Designing a minibinder against RNA 2',3'-cyclic phosphodiesterase

Our target is the RNA 2',3'-cyclic phosphodiesterase from Sporolactobacillus.

Target sequence: MSNHYFLGIPVADALRETLNQAARSYLTAADYKRKTDARDYHITLLFLGALASEQRTAIVQAVHQTSTNWTPFTLALSGIDGFGDRRHPRVLFASLKETRGLTGLQAAIAQAVAPLGVRLENRPYHPHITLAKRWVSGDLPMQLPAVHHGLAGKQWTVSAVSLFQVCPDNLPNYQQICLFPFQSEKREYS

Starting binder sequence: MGYDEKLLDKIEKYMGDEPFGEFYDALMEFLKIIEMYKKGKASEEELRKAKEKFYSSGEKALDMMKGYLDEKDFEEFKKLLLEFLDSVK

Structure prediction before any mutation:
């Protein structure tokens, strides 16, 4: 049984191969212990950790209520960046633009679940899409592109939050177990 | 390598991405200083300070994970983490 949950936004299906292709040249140049499978690309909103059944039920209800007050917004891909060492980042990730809707959503979700025993980090929220983690060998360029030619301008509409369960022995590793649609989906597809 | 990779994998499983990332950064910094020391390019004082910083990152991880894990899982995590800290050479 997995003990960990998180709230997040899956990447739109149409952009998974785009991200995978953008990551390949960097993952050819540097080796990483864990390369994110395209089916697992996502943006984390909030780590929840281990949850009792009753706590999870309460969180589901609070997130649902928050989500029904939210309207869809656009997210855009931008470039490639990393956390940690400049040449050997521990996490290689795709960066985002136009994130005001995303950061507002994250704050609203955090506020909604904090009274339910969810421990919140004090660090600023830094939204990203992890491409790989735990550098092993090889060198990345000294400067990673803040605007990447294969990513910049690619965007999608976020219309829901998802609850993920971490399942390390499965593919995909992150299983969507609940979906929380926003106030109204436009008549167009996301 | 200088550390037990299987033990590190188990620790990562308990911690999740954010807490593990800070711990992993401290580990990589410590391993770098160990290599410099072996090459005569770092002092014993520098090695001692790097080890203290790495152990401090382990203490921070314990404090953070106490709130995320039930008692049984936390005691197993603590056992694994302490074993790992002693294993880094």
């Amino acid at each position: 049984m997995s003990n960990h949950y998180f709230l997040g936004i899956p990447v739109a299906d149409a952009l998974r191969e785009t991200l995978n292709q953008a990551a390949r040249s960097y993952l050819t140049a540097a080796d990483y212990k864990r390369k994110t499978d395209a089916r697992d690309y996502h943006i984390t909103l909030l780590f929840l950790g281990a949850l009792a059944s009753e706590q999870r039920t309460a969180i589901v209800q609070a997130v649902h209520q928050t989500s029904t007050n939210w309207t869809p917004f656009t997210l855009a891909l931008s470039g490639i960046d990393g956390f940690g060492d400049r040449r050997h980042p521990r996490v290689l990730f795709a960066s985002l633009k136009e994130t005001r809707g995303l950061t507002g959503l994250q704050a609203a979700i955090a506020q909604a679940v904090a009274p339910l025993g969810v421990r919140l980090e004090n660090r600023p929220y830094h939204p990203h899409i992890t491409l790989a983690k735990r550098w092993v060998s090889g060198d990345l360029p000294m400067q990673l592109p803040a605007v990447h030619h294969g990513l910049a301008g690619k965007q999608w509409t976020v219309s829901a939050v998802s609850l993920f369960q971490v399942c390390p022995d499965n593919l995909p590793n992150y299983q969507q177990i609940c979906l929380f649609p926003f106030q109204s989906e436009k008549r167009e597809y996301s | 390598m200088g550390y037990d990779e299987k033990l590190l994998d188990k620790i990562e499983k308990y911690m999740g991405d954010e807490p593990f990332g800070e711990f992993y950064d401290a580990l990589m910094e410590f391993l770098k200083i160990i290599e410099m020391y072996k090459k005569g390019k770092a002092s014993e004082e520098e090695l001692r300070k790097a080890k203290e910083k790495f152990y401090s990152s382990g203490e921070k991880a314990l404090d953070m994970m106490k709130g995320y894990l039930d008692e049984k899982d936390f005691e197993e995590f603590k056992k694994l983490l302490l074993e790992f800290l002693d294993s880094v050479k």

Every structure and outcome here comes from computation, and none has been confirmed by experiment.

1. We begin in the binder's second helix, with Asp25 to Arg. The mutation is computed to be unfavorable. In the starting design, our baseline for now, Asp25 rests against the target's Arg90 and forms a salt bridge with it. With arginine there, the binder finds no reliable placement, so we have no new contacts to inspect. The likely trouble is that a pair of opposite charges has become a pair of positive ones. We keep the aspartate.

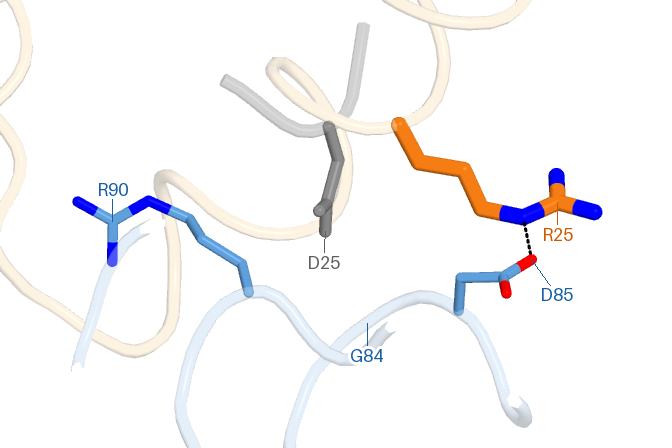
Asp25 to Arg beside target Gly84, Asp85 and Arg90, with the old side chain in gray, the new one in orange and the target's residues in blue. These views use one predicted model apiece and draw its polar contacts as dashes; the text follows the consensus of the predictions, so the two can differ.

2. Now take Gly67 to Ser, in the third helix. The modelled interface improves. Glycine only grazes the target's Arg119, whereas serine has a small side chain to lay against it. Farther away, binder Asp17 gains a hydrogen bond to target Tyr174, and binder Lys32 a salt bridge with target Asp85. Serine may be filling a small gap while staying polar enough for a charged neighbor, though the distant gains could contribute too. This variant becomes the baseline.

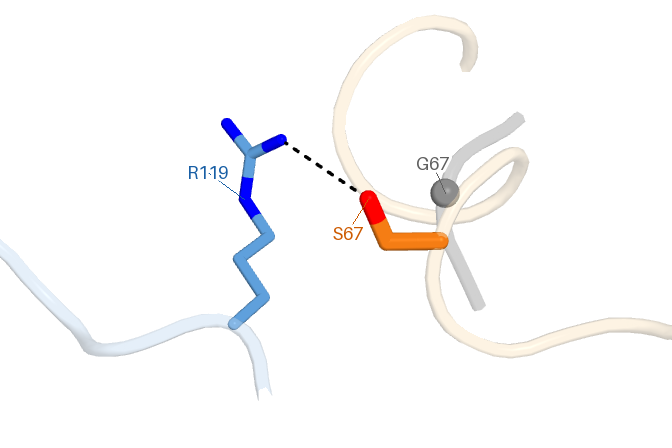
Gly67 to Ser, shown with target Arg119.

3. In the loop after the first helix, we have Met15 to Asn. This variant is predicted to bind more tightly. Methionine makes only glancing contact with the target's His4 and Phe47, while the shorter asparagine settles against Phe47. Its neighbors gain as well: Tyr14 meets target His4, Asp17 meets target Val91, and the backbone of Glu18 forms a hydrogen bond with target Arg123. Against that, the binder's Glu5 and Asp9 lose their salt bridges to target Lys33, and its Lys13 leaves target Met1. My reading is that a compact polar residue lets the whole loop seat better. Asn15 joins Ser67 in the baseline.

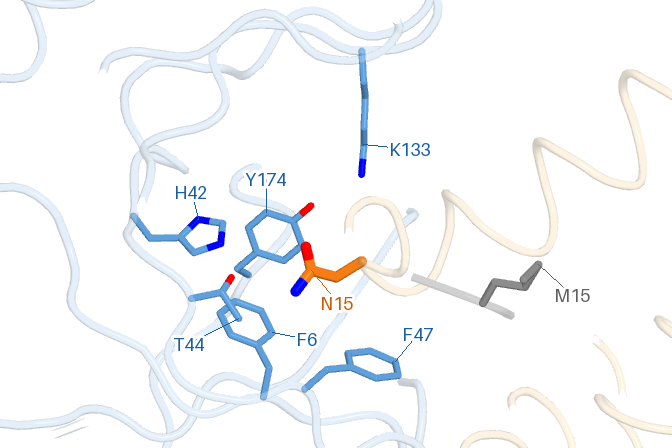
Met15 to Asn, with the old binder laid onto the new pose, among target Phe6, His42, Thr44, Phe47, Lys133 and Tyr174.

4. Near the start of the first helix comes Glu5 to Arg, and the modelled interface deteriorates sharply. In the baseline, Glu5 merely brushes the target's Arg134. After the mutation, the prediction cannot settle on a bound arrangement. So faint a contact does not explain so large an effect. One possibility is electrostatic: this helix faces the target's Arg34 and Arg134, and reversing a charge could weaken the attraction even at a distance. Glu5 stays.

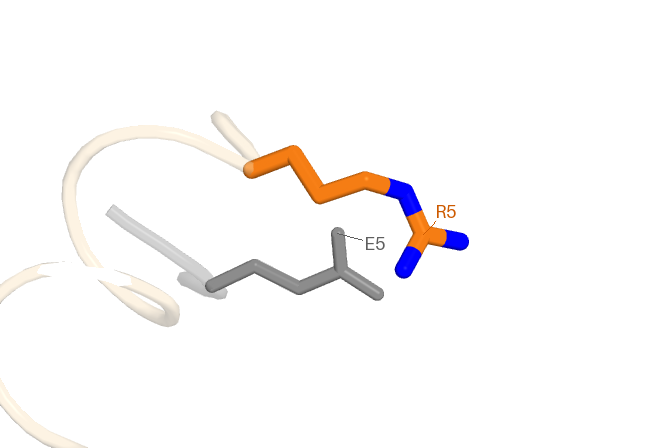
Glu5 to Arg, with the variant laid onto the earlier design's pose and no target residue near enough to draw.

5. Back in the loop, consider Glu18 to Gln. The prediction is essentially unchanged. Glu18 has that backbone hydrogen bond to target Arg123, while glutamine only skims the target's Phe83, Glu121 and His128. Elsewhere, binder Asn15 comes to rest on target Tyr174, and binder Tyr68 gains a hydrogen bond to the backbone of target Arg119. These changes may offset one another, and the negative charge here seems dispensable. With no gain to show, the baseline keeps Glu18.

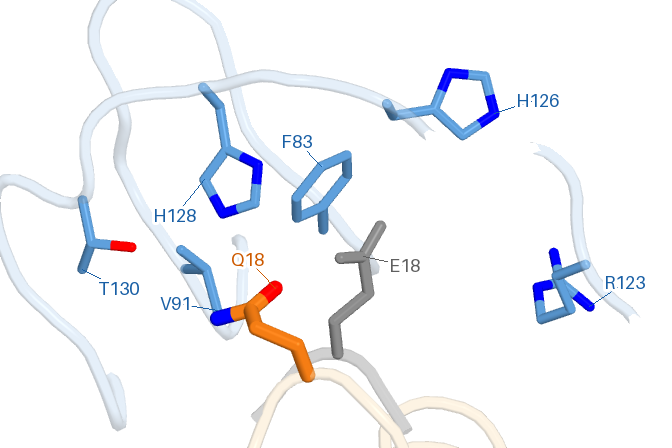
Glu18 to Gln, surrounded by target Phe83, Val91, Arg123, His126, His128 and Thr130.

6. The loop after the third helix carries the next mutation, Leu69 to Val, which is expected to hurt. Both side chains lie against the target's His4, and binder Asp25 even gains packing with target Arg90, so the contacts offer no clear cause. Valine is shorter and branches closer to the backbone, which might suit this loop or the binder's own core less well. We stay with leucine.

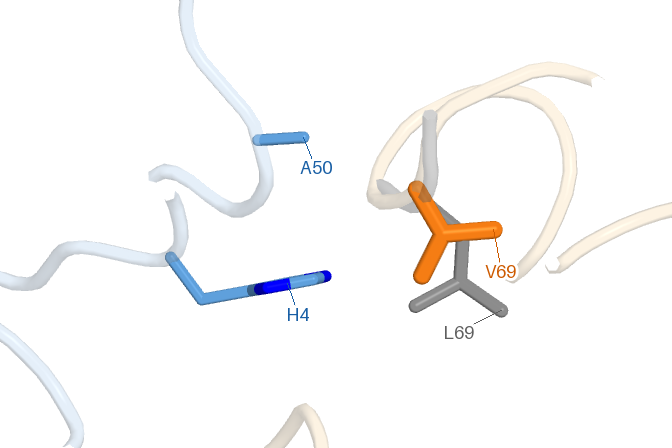
Leu69 to Val, next to target His4 and Ala50.

7. We return to the first loop for Gly16 to Tyr. This is computed to be favorable. Glycine has no lasting contact with the target. Tyrosine lies across the target's His4, Phe47 and Gly49, all in strands, and forms a hydrogen bond with His4. Next door, binder Asn15 now packs against target Tyr174 and makes hydrogen bonds to it and to target Lys133. Some packing is given up: binder Asp17 with target Val91, binder Tyr68 with target Arg119, and binder Leu69 with target His4. A broad ring with a polar tip plausibly suits this partly aromatic patch, where the target's glycine leaves room to approach. Tyr16 enters the baseline.

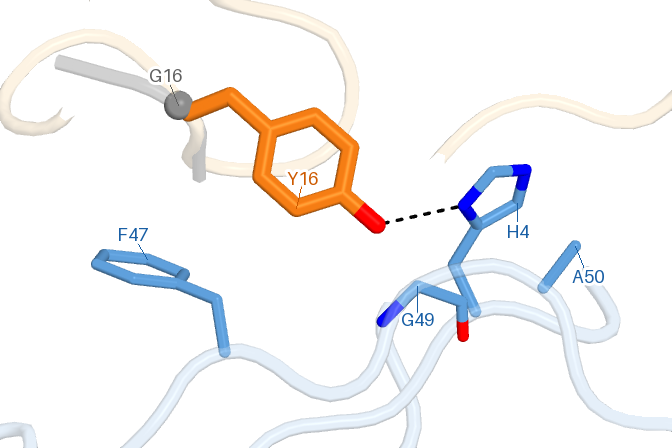
Gly16 to Tyr, with target His4, Phe47, Gly49 and Ala50.

8. What about Tyr24 to Leu, in the second helix? The variant is predicted to bind more weakly. Tyrosine touches both Arg90 and Arg134 of the target, but leucine reaches only Arg90, and binder Glu12 also loses its packing against Arg134. Aromatic rings make good partners for the flat, charged end of arginine, and leucine probably lacks both the face and the length for this job. Tyr24 is retained.

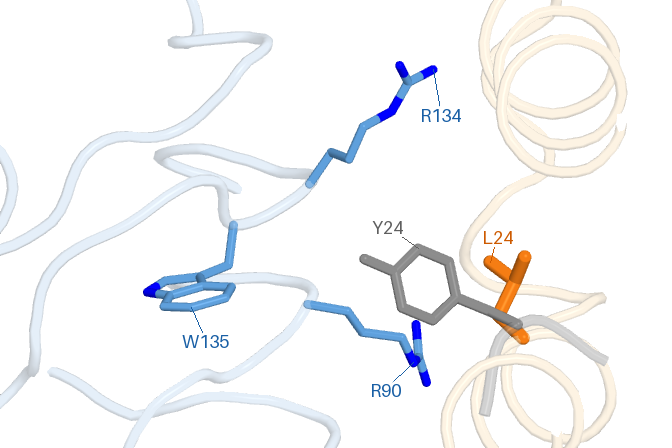
Tyr24 to Leu, near target Arg90, Arg134 and Trp135.

9. In the first helix we have Leu8 to Phe. Here the modelled interface deteriorates. Leucine and phenylalanine each sit against the target's Arg134, so the ring brings no new partner, and the contacts leave the decline unexplained. Perhaps the larger, stiffer side chain fits the space less comfortably. A nearby arginine is evidently not reason enough to add a ring, and Leu8 remains.

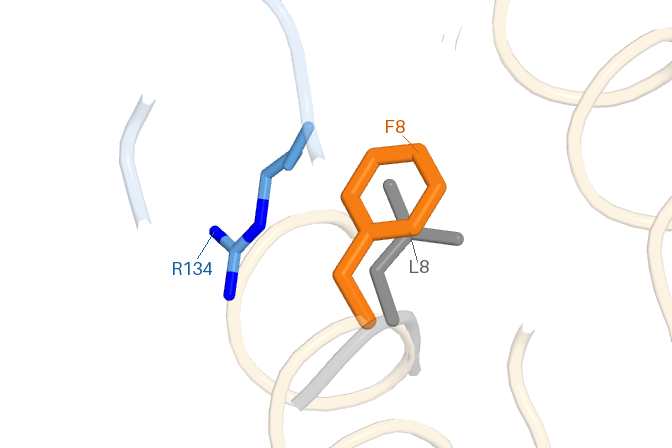
Leu8 to Phe, beside target Arg134.

10. Next is Asp70 to Phe, in the loop following the third helix. The mutation is expected to hurt. Aspartate hardly reaches the target's Asn3 and Ala50. Phenylalanine presses against target Ser2, Ala50, Leu51 and Ala52, and the binder shifts position. In the new arrangement, binder Tyr14, Tyr16 and Tyr68 pick up target Met1, Val166 and Leu48, respectively. But binder Glu12 loses its packing with target Arg34, Lys13 with target Pro168, and Tyr14 with target Ser2. The new hydrophobic patch may come at the price of a better overall fit. The baseline keeps Asp70.

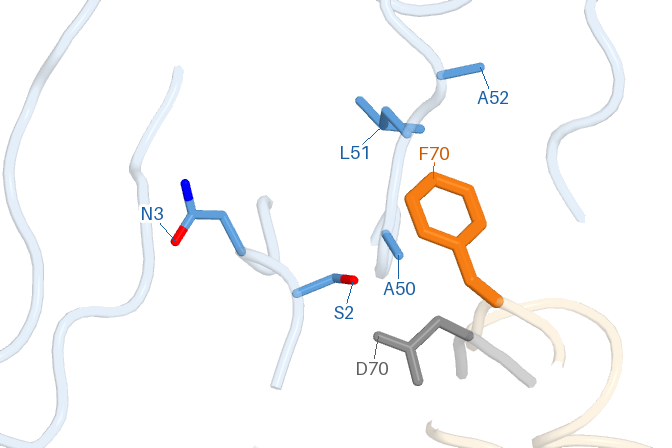
Asp70 to Phe, with target Ser2, Asn3, Ala50, Leu51 and Ala52.

11. Early in the second helix, we come to Glu22 to Pro. It is computed to be about neutral. Glutamate is only in marginal contact with the target's Arg123 in this baseline, and proline packs against that residue. Proline is often tolerated in the first turn of a helix, which may be why it passes here. The added contact brings no clear benefit, and we leave Glu22 in place.

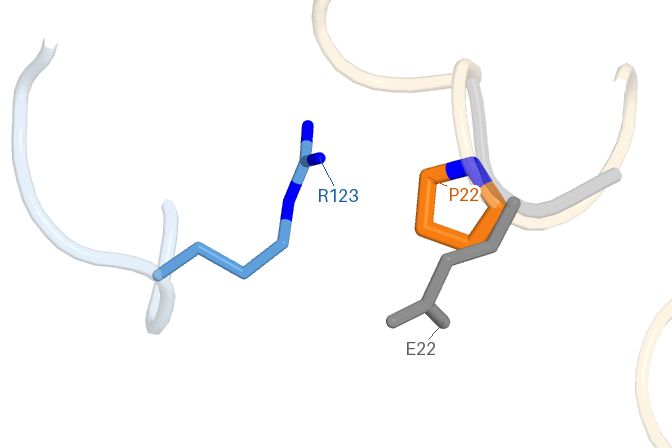
Glu22 to Pro, shown with target Arg123.

12. Now we revisit a position with Tyr16 to Leu. This variant is predicted to bind about as tightly as the baseline. Leucine only brushes the target's His4 and Phe47, giving up tyrosine's hydrogen bond and close packing. Binder Asp63 also loses a backbone hydrogen bond with target Arg119. In return, binder Glu18 gains a hydrogen bond to target Thr130, and binder Tyr68 regains its packing on Arg119. That tempers our earlier reading: the ring and its hydroxyl are not essential. Perhaps what counts is having a substantial side chain in place of flexible glycine, or perhaps the other contacts compensate. Tyr16 stays.

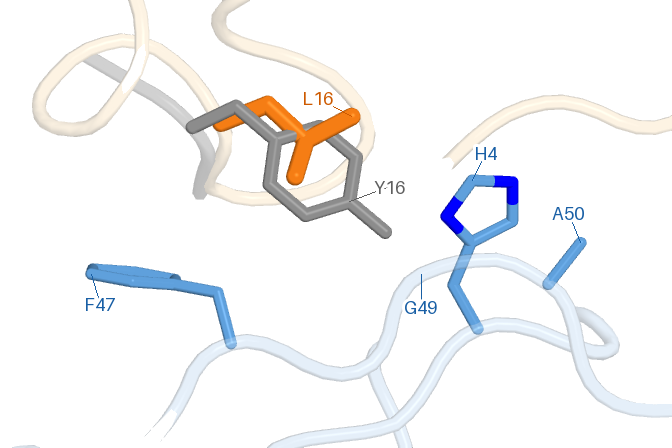
Tyr16 to Leu, with target His4, Phe47, Gly49 and Ala50.

13. With Glu12 to Asp, in the first helix, the modelled interface holds roughly steady. Glutamate packs against the target's Arg34 and Arg134 and forms salt bridges with both. Aspartate, one carbon shorter, keeps these interactions with Arg134 alone. It appears that reaching Arg34 from this position is optional, possibly because binder Asp9 also pairs with it in the baseline. We carry on with Glu12.

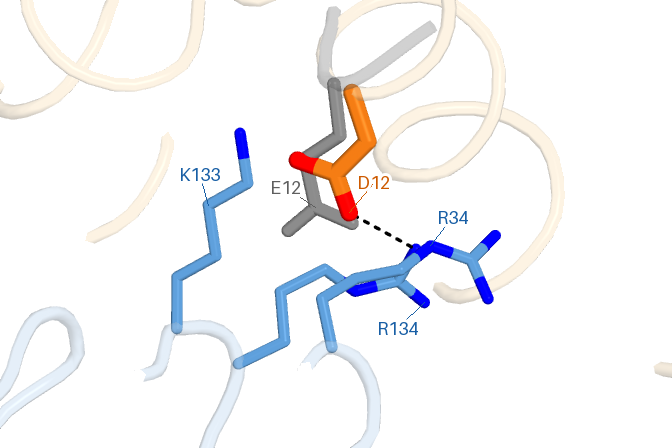
Glu12 to Asp, near target Arg34, Lys133 and Arg134.

14. At the start of the first loop, take Tyr14 to Gln. The change is computed to be unfavorable. Tyrosine spreads over the target's Ser2, His4 and Pro168. Glutamine keeps only His4, though it adds a hydrogen bond there. Binder Glu12 gains packing and a backbone hydrogen bond with target Lys133, but binder Lys13 ends up near the similarly charged target Arg34, and binder Tyr24 loses target Arg134. The broad ring probably holds this stretch in place in a way the slimmer amide cannot. The baseline retains Tyr14.

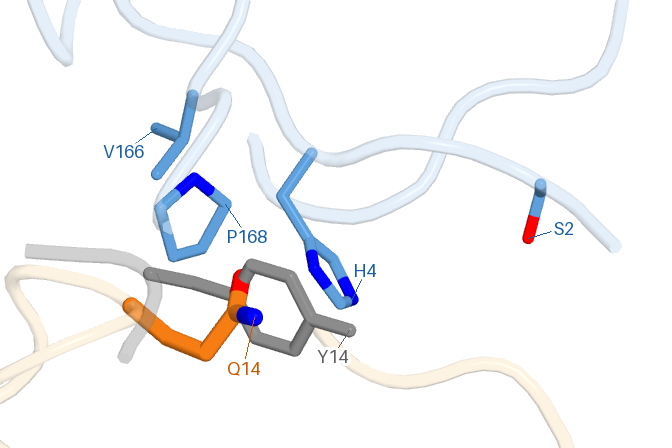
Tyr14 to Gln, among target Ser2, His4, Val166 and Pro168.

15. In the second helix, we have Gly21 to Glu. This variant is predicted to bind more weakly. Glycine scarcely meets the target's Arg90 and Arg123, whereas glutamate packs against both and forms salt bridges with them. That looks attractive, but packing is lost elsewhere: binder Tyr14 from target Ser2, Tyr24 from target Arg134, and Tyr68 from target Phe47. The added bulk may nudge the binder off these tyrosine contacts, costing more than the salt bridges return. Gly21 is kept.

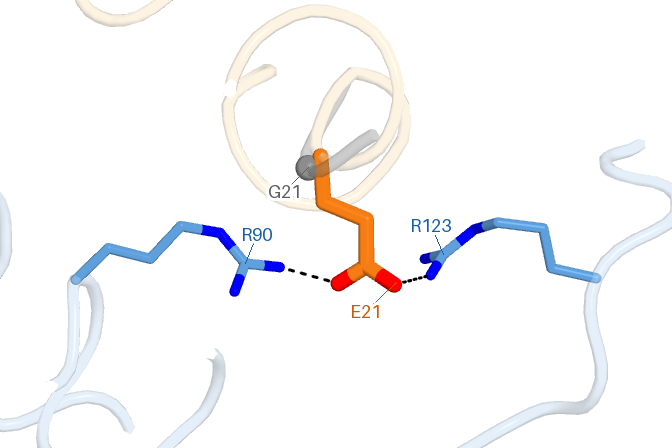
Gly21 to Glu, with target Arg90 and Arg123.

The best design, then, carries Met15 to Asn, Gly16 to Tyr and Gly67 to Ser. Its interface is modelled with confidence and is computed to be far better than the one we started with.

Final binder sequence: MGYDEKLLDKIEKYNYDEPFGEFYDALMEFLKIIEMYKKGKASEEELRKAKEKFYSSGEKALDMMKSYLDEKDFEEFKKLLLEFLDSVK

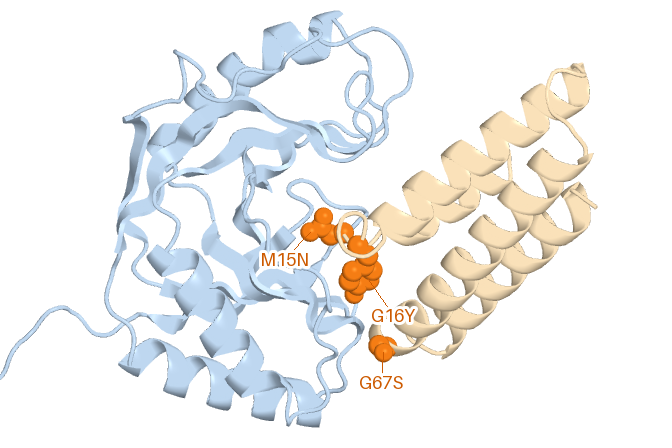
The whole final complex, with the target in pale blue, the binder in pale orange and the side chains that differ from the start as orange spheres.

So what does this target want? The predictions favor a binder that meets its arginines and lysines with acidic side chains. Binder Asp9 and Glu12 face target Arg34 and Arg134, Asp17 faces Lys133, Asp25 faces Arg90, and Asp63 faces Arg119. Aspartate does about as well as glutamate at binder position 12, and the charges at 18 and 22 seem optional.

They also favor a well-seated first loop. That means tyrosine at binder position 14 over target His4 and Pro168, a compact polar asparagine at 15 by target Lys133 and Tyr174, and a substantial side chain at 16, where tyrosine and leucine fare alike. Beyond the loop, they prefer tyrosine at 24 against target Arg90 and Arg134, serine over glycine at 67 beside target Arg119, and leucine at 8 and 69. Binder Tyr68 also covers target Phe47 and Gly49, though no variant tests it.

The predictions argue against arginine at binder position 25 and especially at 5, and against giving up the rings at 14 and 24. They also discourage phenylalanine at 8 or 70 and glutamate at 21. On this surface, a new contact is not expected to help if it unsettles the ones already there.